# Mutations in a minibinder against an LXG domain-containing protein

The target is an LXG domain-containing protein from Loigolactobacillus rennini.

Target sequence: MTQIDLQRRYLQCVTFMITKLKMYVQGFRDYYQHYQALPTGKAADAERQALAVNFQRSLMNFKKLIHRFQALEVPVQYQQQHKLLVSLYQTYVTSLTTLAAALTDQKETASVEALQQRCQQSLVQIRTGLTTAYQLKQAF

Starting binder sequence: MKFSKEPSEEDKKFVKELFAEAIKKYKKSPLFRLSQLEDYFEAVEDRLGERDIDALAKAYEEAIKKYR

Co-folded model of the target and the binder:
């Protein structure tokens, strides 16, 4: 594989990862919105638990996706940008993990909302990193 | 197994049919939308492998737009 072919394939993988990220971001927001829209009280406990379980399962699959992205063959000129992007994805995973635990434990609304806001802040950092380090304006 | 830069017409039809089924299933059970979509995307990736990441990404973006 030539250096030009490796670079082209790598940037294709970065773009494909962005497409999958969009899927996960929308899905985690959907779980969160449905969870918060449920009525208070025991009548919705089974639905809250099912949403929390599905949030945790999708988070596990998202972690596997990041692990595969981290393991990509990276052209020399992108090695530092790649490490930064992986660390930004991992920060988002950390914020999602804290939110997922709060949903499972049925923490109070204000605490859950604050954790969701931290997830959003992590996403802003990912978008900034993609723009500044990869100049991928067509992907966003 | 042989790889090409462009998925075959049969592969494109396979992907379209899987996403149509996923969309139909999603409308019946919106609370589990992401989990069900993950299963269908895994099947697409198993079928196509890494033959053409651009074609895969395009198919995924079309499917994601339909779920919005």
């Amino acid at each position: 594989m030539t250096q030009i072919d490796l670079q082209r394939r790598y940037l294709q993988c970065v773009t494909f990862m962005i497409t999958k990220l969009k899927m996960y971001v929308q899905g985690f927001r959907d779980y969160y919105q449905h969870y918060q829209a449920l009525p208070t009280g025991k009548a919705a406990d089974a639905e809250r638990q099912a949403l929390a379980v599905n949030f945790q399962r999708s988070l596990m699959n998202f972690k596997k996706l990041i692990h595969r992205f981290q393991a990509l063959e990276v052209p020399v000129q992108y090695q530092q940008q790649h490490k930064l992007l992986v660390s930004l994805y991992q920060t988002y995973v950390t914020s999602l993990t804290t939110l997922a635990a709060a949903l499972t434990d049925q923490k109070e609304t204000a605490s859950v909302e604050a954790l969701q806001q931290r997830c959003q802040q992590s996403l802003v950092q990912i978008r900034t990193g993609l723009t500044t380090a990869y100049q991928l304006k067509q992907a966003f | 197994m042989k790889f090409s830069k462009e998925p075959s017409e049969e592969d494109k039809k396979f992907v379209k049919e899987l996403f149509a089924e996923a969309i139909k299933k999603y409308k019946k059970s919106p609370l589990f939308r992401l989990s069900q979509l993950e299963d269908y995307f895994e099947a697409v990736e198993d079928r196509l492998g890494e033959r053409d990441i651009d074609a895969l990404a395009k198919a995924y973006e079309e499917a994601i737009k339909k779920y919005r």

All structures and binding changes described here are computed, and none is confirmed by measurement.

## Step 1: leucine 31 to methionine

The binder with leucine 31 to methionine is predicted to underperform the baseline, which is the starting design. This loop residue becomes more flexible but stays hydrophobic. Neither version has a reliable placement on the target, so contacts cannot explain the difference.

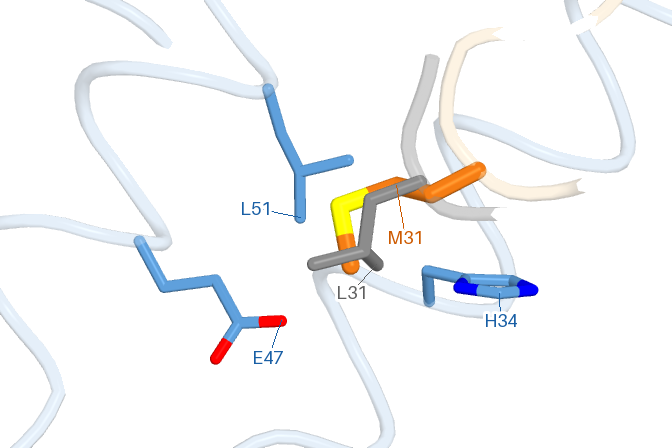
Leucine 31 to methionine with target His34, Glu47 and Leu51, showing the old side chain in gray, the new in orange and target residues in blue. Each close-up shows one of several predicted models, with close polar atoms joined by dashes; the text goes by what most predictions agree on, which may be fewer bonds.

## Step 2: glutamate 38 to methionine

Carrying glutamate 38 to methionine, the binder falls behind the baseline in predicted binding. Its second helix loses a carboxylate able to accept hydrogen bonds, but with both poses uncertain, no lost partner can be identified.

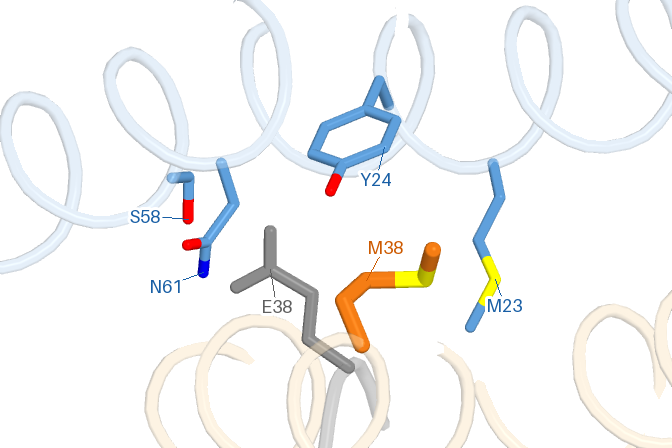
Glutamate 38 to methionine with target Met23, Tyr24, Ser58 and Asn61.

## Step 3: isoleucine 64 to arginine

If isoleucine 64 were changed to arginine, binding would probably be compromised. A long, charged side chain replaces a compact hydrophobic one in the binder's third helix. The pose remains unresolved, and the starting design stays the baseline.

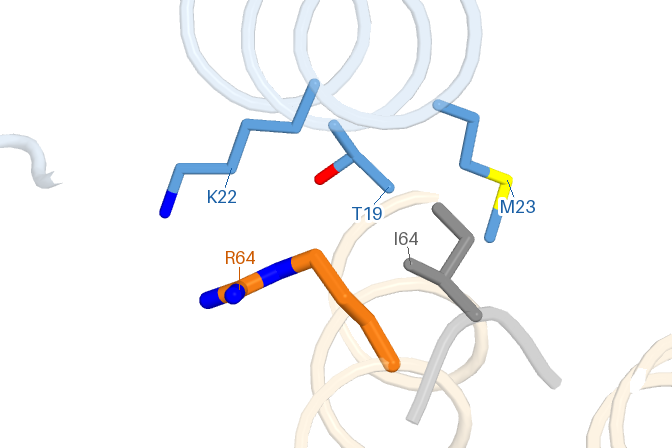
Isoleucine 64 to arginine with target Thr19, Lys22 and Met23.

## Step 4: lysine 58 to phenylalanine and tyrosine 67 to methionine

Together, lysine 58 to phenylalanine and tyrosine 67 to methionine are a predicted gain for binding. The binder now takes a defined position on the target, yet neither Phe58, in its third helix, nor Met67, in its terminal loop, makes a persistent contact there. The effect may be indirect, perhaps through the binder's own packing, and cannot be assigned to either mutation. Both are carried into the new baseline.

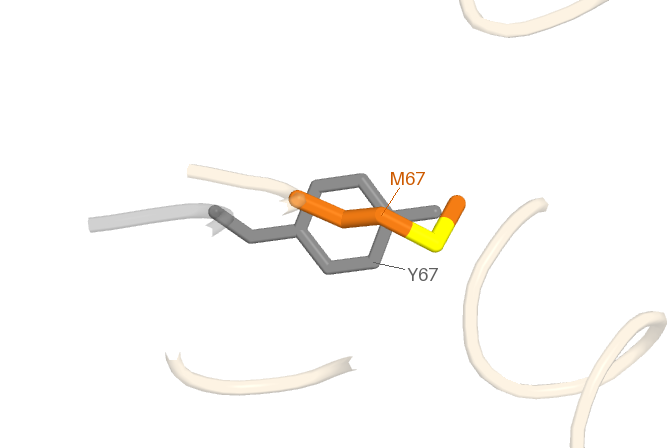
Tyrosine 67 to methionine, with the old binder laid onto the new pose and no target residue near enough to draw.

## Step 5: leucine 34 to isoleucine

The binder with leucine 34 to isoleucine is predicted to underperform the baseline by a wide margin. Leu34, in the second helix, rests against target Met23, Tyr24, Gly27, Tyr31 and Ser58, whereas the mutant has no dependable pose. Isoleucine is the same size but branches nearer the backbone, which suggests that shape matters here.

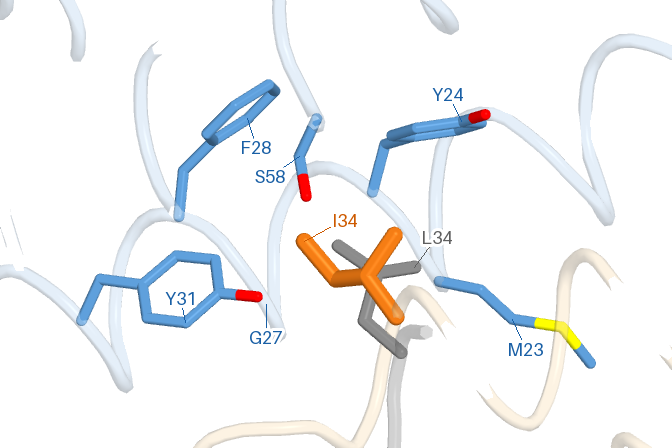
Leucine 34 to isoleucine with target Met23, Tyr24, Gly27, Phe28, Tyr31 and Ser58.

## Step 6: arginine 33 to isoleucine

With arginine 33 to isoleucine, the binder falls far below the baseline in predicted binding. Arg33, also in the second helix, only grazes target Gln26 and Asp30, yet the pose becomes uncertain without it. A positive charge may suit the neighborhood of the aspartate, but such light contact does not explain so large a loss.

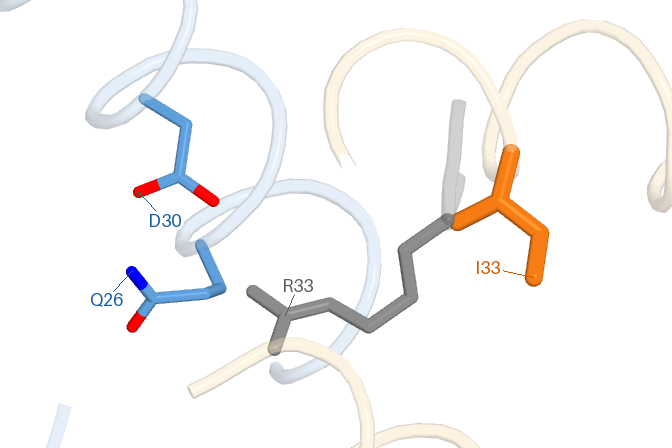
Arginine 33 to isoleucine with target Gln26 and Asp30.

## Step 7: lysine 5 to glutamate and glutamate 45 to phenylalanine

If lysine 5 to glutamate and glutamate 45 to phenylalanine were both introduced, binding would probably be severely compromised. The binder's loop residue Lys5 brushes target Arg8 and Gln12, while Glu45, in its second helix, forms salt bridges with target Lys20 and Arg68. The mutant cannot be placed reliably. Phenylalanine cannot pair with those charges, a plausible cause, although the two mutations are not separated.

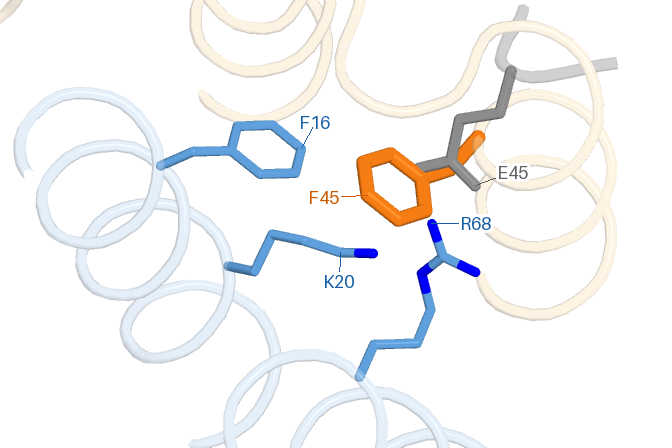
Glutamate 45 to phenylalanine with target Phe16, Lys20 and Arg68.

## Step 8: glutamine 36 to lysine and leucine 56 to valine

Glutamine 36 to lysine with leucine 56 to valine is a large predicted loss for binding. Binder Gln36 has no lasting target contact, whereas Leu56, in the third helix, lies against target Phe16. The pair leaves no well-defined pose. The shorter valine may fail to reach the aromatic ring, but the added charge could also contribute.

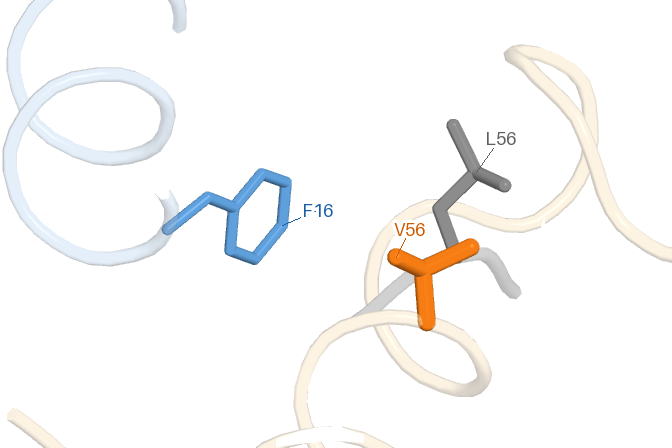
Leucine 56 to valine with target Phe16.

## Step 9: lysine 5 to tyrosine and leucine 31 to isoleucine

The binder with lysine 5 to tyrosine and leucine 31 to isoleucine is expected to underperform the baseline. Of these loop residues, Lys5 lightly touches target Arg8 and Gln12, and Leu31 packs against target Leu51. The mutant's placement is uncertain. Taken with step 1, this hints at a preference for leucine at binder position 31, although the tyrosine may be responsible here.

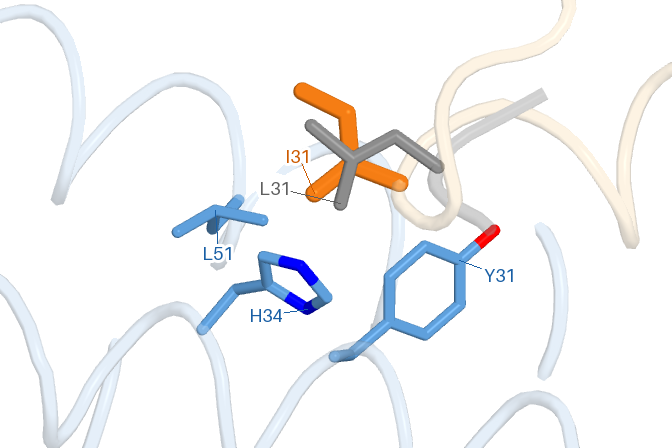
Leucine 31 to isoleucine with target Tyr31, His34 and Leu51.

## Step 10: leucine 34 to valine

Carrying leucine 34 to valine, the binder trails the baseline greatly in predicted binding. The leucine's fit against target Met23, Tyr24 and their neighbors again gives way to an unresolved pose. Valine shares isoleucine's early branch and is smaller, so it probably reproduces that fit no better.

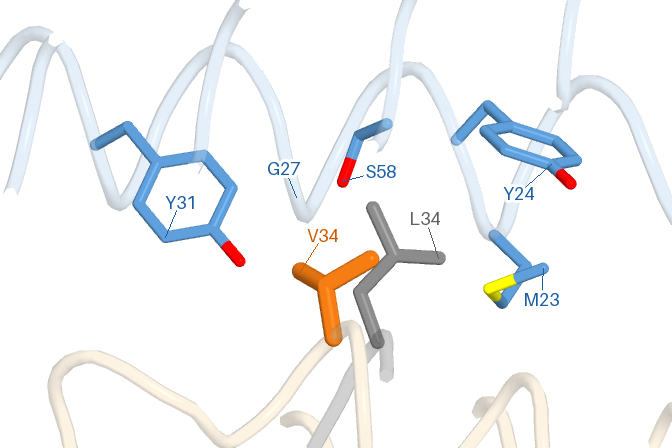
Leucine 34 to valine with target Met23, Tyr24, Gly27, Tyr31 and Ser58.

## Step 11: leucine 34 to glutamate

If leucine 34 became glutamate, binding would probably be much weaker. No credible pose remains, and a carboxylate would find no positive partner among the leucine's target contacts. The substitutions tried here together suggest a need for both leucine's hydrophobicity and its shape.

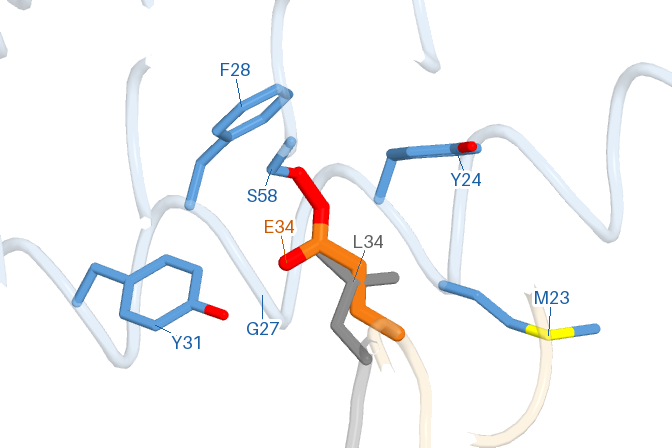
Leucine 34 to glutamate with target Met23, Tyr24, Gly27, Phe28, Tyr31 and Ser58.

## Step 12: phenylalanine 41 to tyrosine

Phenylalanine 41 to tyrosine is predicted to be roughly binding-neutral. Either ring, projecting from the binder's second helix, packs against target Met23. The added hydroxyl appears to be tolerated without contributing, and the baseline keeps phenylalanine.

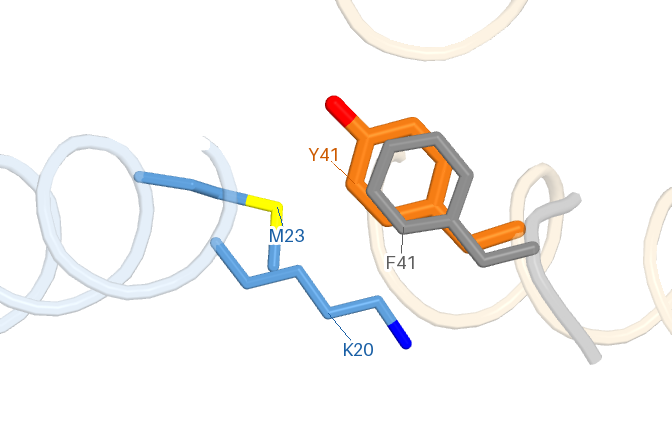
Phenylalanine 41 to tyrosine with target Lys20 and Met23.

## Step 13: isoleucine 53 to leucine

The binder with isoleucine 53 to leucine is predicted to outbind the baseline by a wide margin. In the third helix, Ile53 contacts target Gln12, Cys13 and Phe16, while Leu53 keeps Gln12 and Phe16 and exchanges Cys13 for Arg9. Elsewhere, binder Lys5 now packs against target Arg8, and binder Leu34 loses target Gly27 and Tyr31.

Leucine branches farther from the backbone and generally suits helices better, so it may seat this end of the binder more snugly. The mutation joins those of step 4 in the baseline.

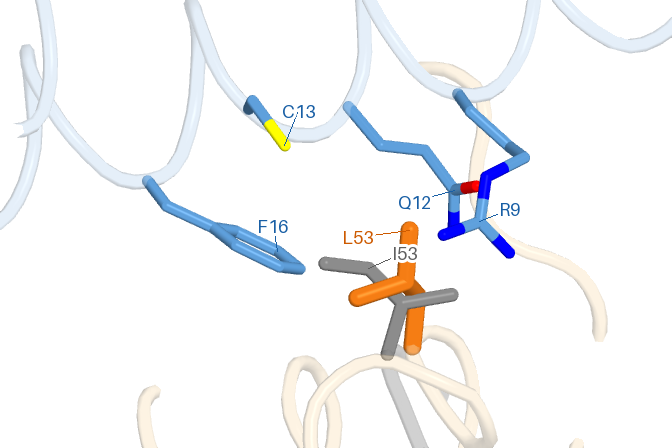
Isoleucine 53 to leucine with target Arg9, Gln12, Cys13 and Phe16.

## Step 14: alanine 57 to serine and tyrosine 60 to isoleucine

With alanine 57 to serine and tyrosine 60 to isoleucine, the binder falls well short of the baseline in predicted binding. Both lie in the third helix. Ala57 packs against target Phe16, whereas serine only skims Phe16 and Thr19. Ile60 retains the tyrosine's contacts with target Phe16 and Lys20 and adds Thr19.

Binder Leu31 gains contacts with target Ala50 and Asn54, and binder Arg33 pairs with target Asp30. However, binder Met1 leaves target Thr15 and Phe16, and binder Phe3 loses its backbone hydrogen bond to target Arg8. The binder seems to shift at the expense of its N-terminal loop.

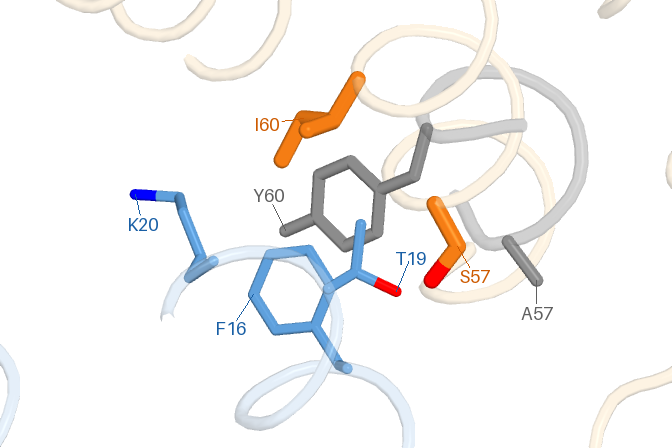
Alanine 57 to serine and tyrosine 60 to isoleucine with target Phe16, Thr19 and Lys20.

## Step 15: phenylalanine 32 to glutamate and serine 35 to valine

If phenylalanine 32 to glutamate and serine 35 to valine were combined, binding would probably be greatly reduced. Neither original residue holds a steady target contact. Glu32, in a binder loop, grazes target Asn54, and Val35, in the second helix, packs against target Asn54 and Arg57. Binder Leu31 and Leu34 also gain contacts, but binder Phe3, Ser4 and Lys5 lose interactions with target Arg8 and Gln12. These losses apparently outweigh the gains.

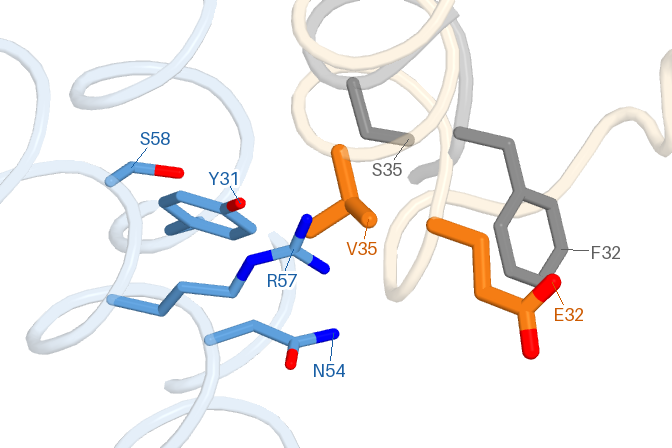
Phenylalanine 32 to glutamate and serine 35 to valine with target Tyr31, Asn54, Arg57 and Ser58.

## Step 16: tyrosine 60 to isoleucine

Tyrosine 60 to isoleucine alone is a large predicted loss for binding, so the serine of step 14 is not needed for such a decline. Ile60 again touches target Phe16, Thr19 and Lys20, and binder Leu31 and Arg33 make the same gains. Binder Met1 loses target Phe16, and the hydrogen bonds from binder Phe3 and Ser4 to target Arg8 and Gln12 disappear. The tyrosine's broad ring may hold the binder at an angle that lets its N-terminal loop engage.

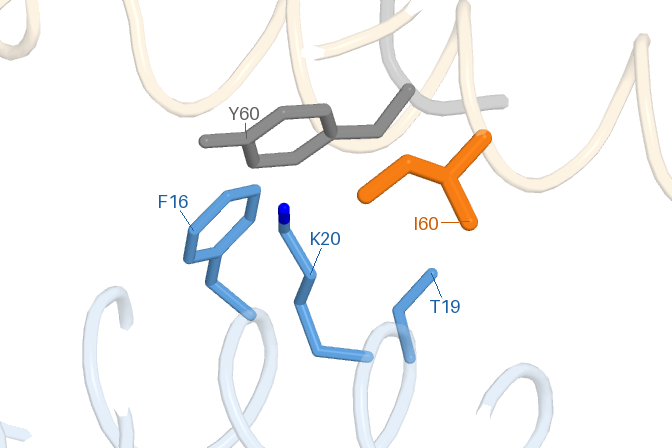
Tyrosine 60 to isoleucine with target Phe16, Thr19 and Lys20.

## Step 17: serine 35 to valine and glutamate 42 to aspartate

The binder with serine 35 to valine and glutamate 42 to aspartate is predicted to underperform the baseline heavily. Position 42, in the second helix, has no stable target contact with either side chain. Val35 again meets target Asn54 and Arg57, and binder Leu34 gains target Gly27, Tyr31 and Ser58, while binder Phe3, Ser4 and Lys5 lose the same interactions as in step 15. The shared valine is the likely cause, although it is never tested alone.

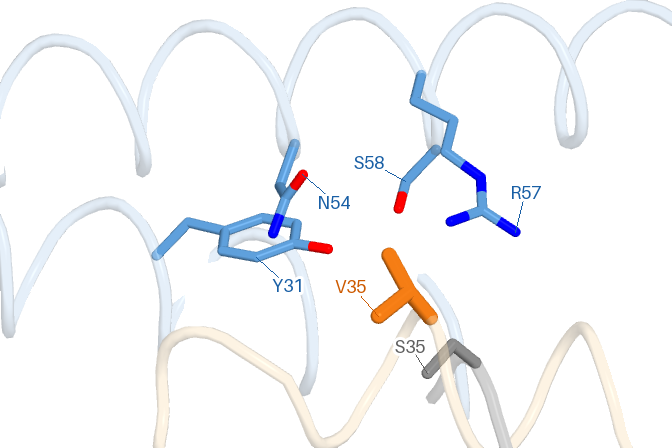
Serine 35 to valine with target Tyr31, Asn54, Arg57 and Ser58.

## Step 18: lysine 16 to glutamate and phenylalanine 41 to serine

Carrying lysine 16 to glutamate and phenylalanine 41 to serine, the binder lags far behind the baseline in predicted binding. Lys16, in its first helix, makes no consistent target contact, whereas Phe41 lies against target Lys20 and Met23. The mutant has no reliable pose. Since tyrosine is tolerated at position 41, losing the ring is a plausible cause, but the charge reversal cannot be excluded.

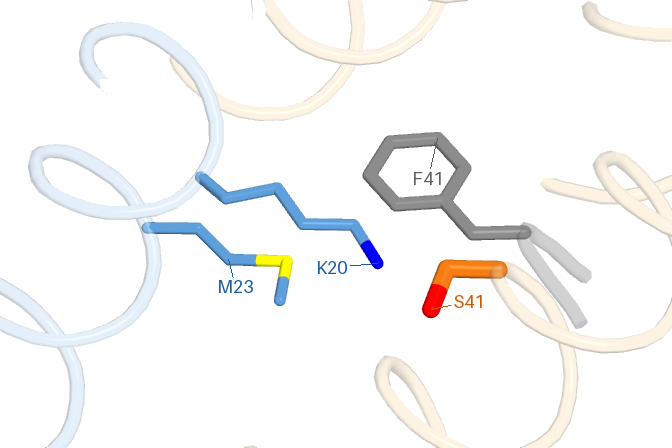
Phenylalanine 41 to serine with target Lys20 and Met23.

## The resulting design

The best design is the baseline from step 13, combining isoleucine 53 to leucine, lysine 58 to phenylalanine and tyrosine 67 to methionine. Its interface is modelled with confidence, and its predicted binding is far better than that of the start.

Final binder sequence: MKFSKEPSEEDKKFVKELFAEAIKKYKKSPLFRLSQLEDYFEAVEDRLGERDLDALAFAYEEAIKKMR

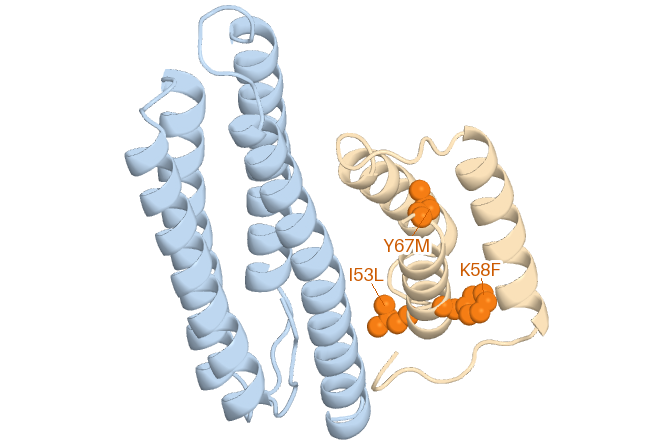
The final complex, with the target in pale blue, the binder in pale orange and side chains that differ from the start as orange spheres.

## What the target wants from a binder

The predictions favor hydrophobic side chains of specific shape along the target helix bearing Phe16, Thr19 and Met23. Binder Leu53, Leu56, Ala57 and Tyr60 surround target Phe16, with leucine preferred over isoleucine at 53 and tyrosine over isoleucine at 60. Binder Leu34, Leu37, Phe41 and Ile64 cover target Met23. Position 34 favors leucine, and position 41 accepts either phenylalanine or tyrosine.

Polar contacts in the model border this core. Binder Glu45 pairs with target Lys20, binder Glu38 hydrogen bonds to target Tyr24 and Asn61, and binder Asp54 engages target Arg8 and Gln12, which suggests keeping acidic residues at all three. The N-terminal loop also holds target Arg8 and Gln12, through the Phe3 backbone and Ser4.

The predictions argue against β-branched or acidic residues at binder position 34, isoleucine at 33 and, less certainly, valine at 35. They also disfavor new contacts near target Asn54 that come at the cost of the N-terminal loop. Binder Phe58 and Met67 are favored as a pair, although neither has a steady contact with the target.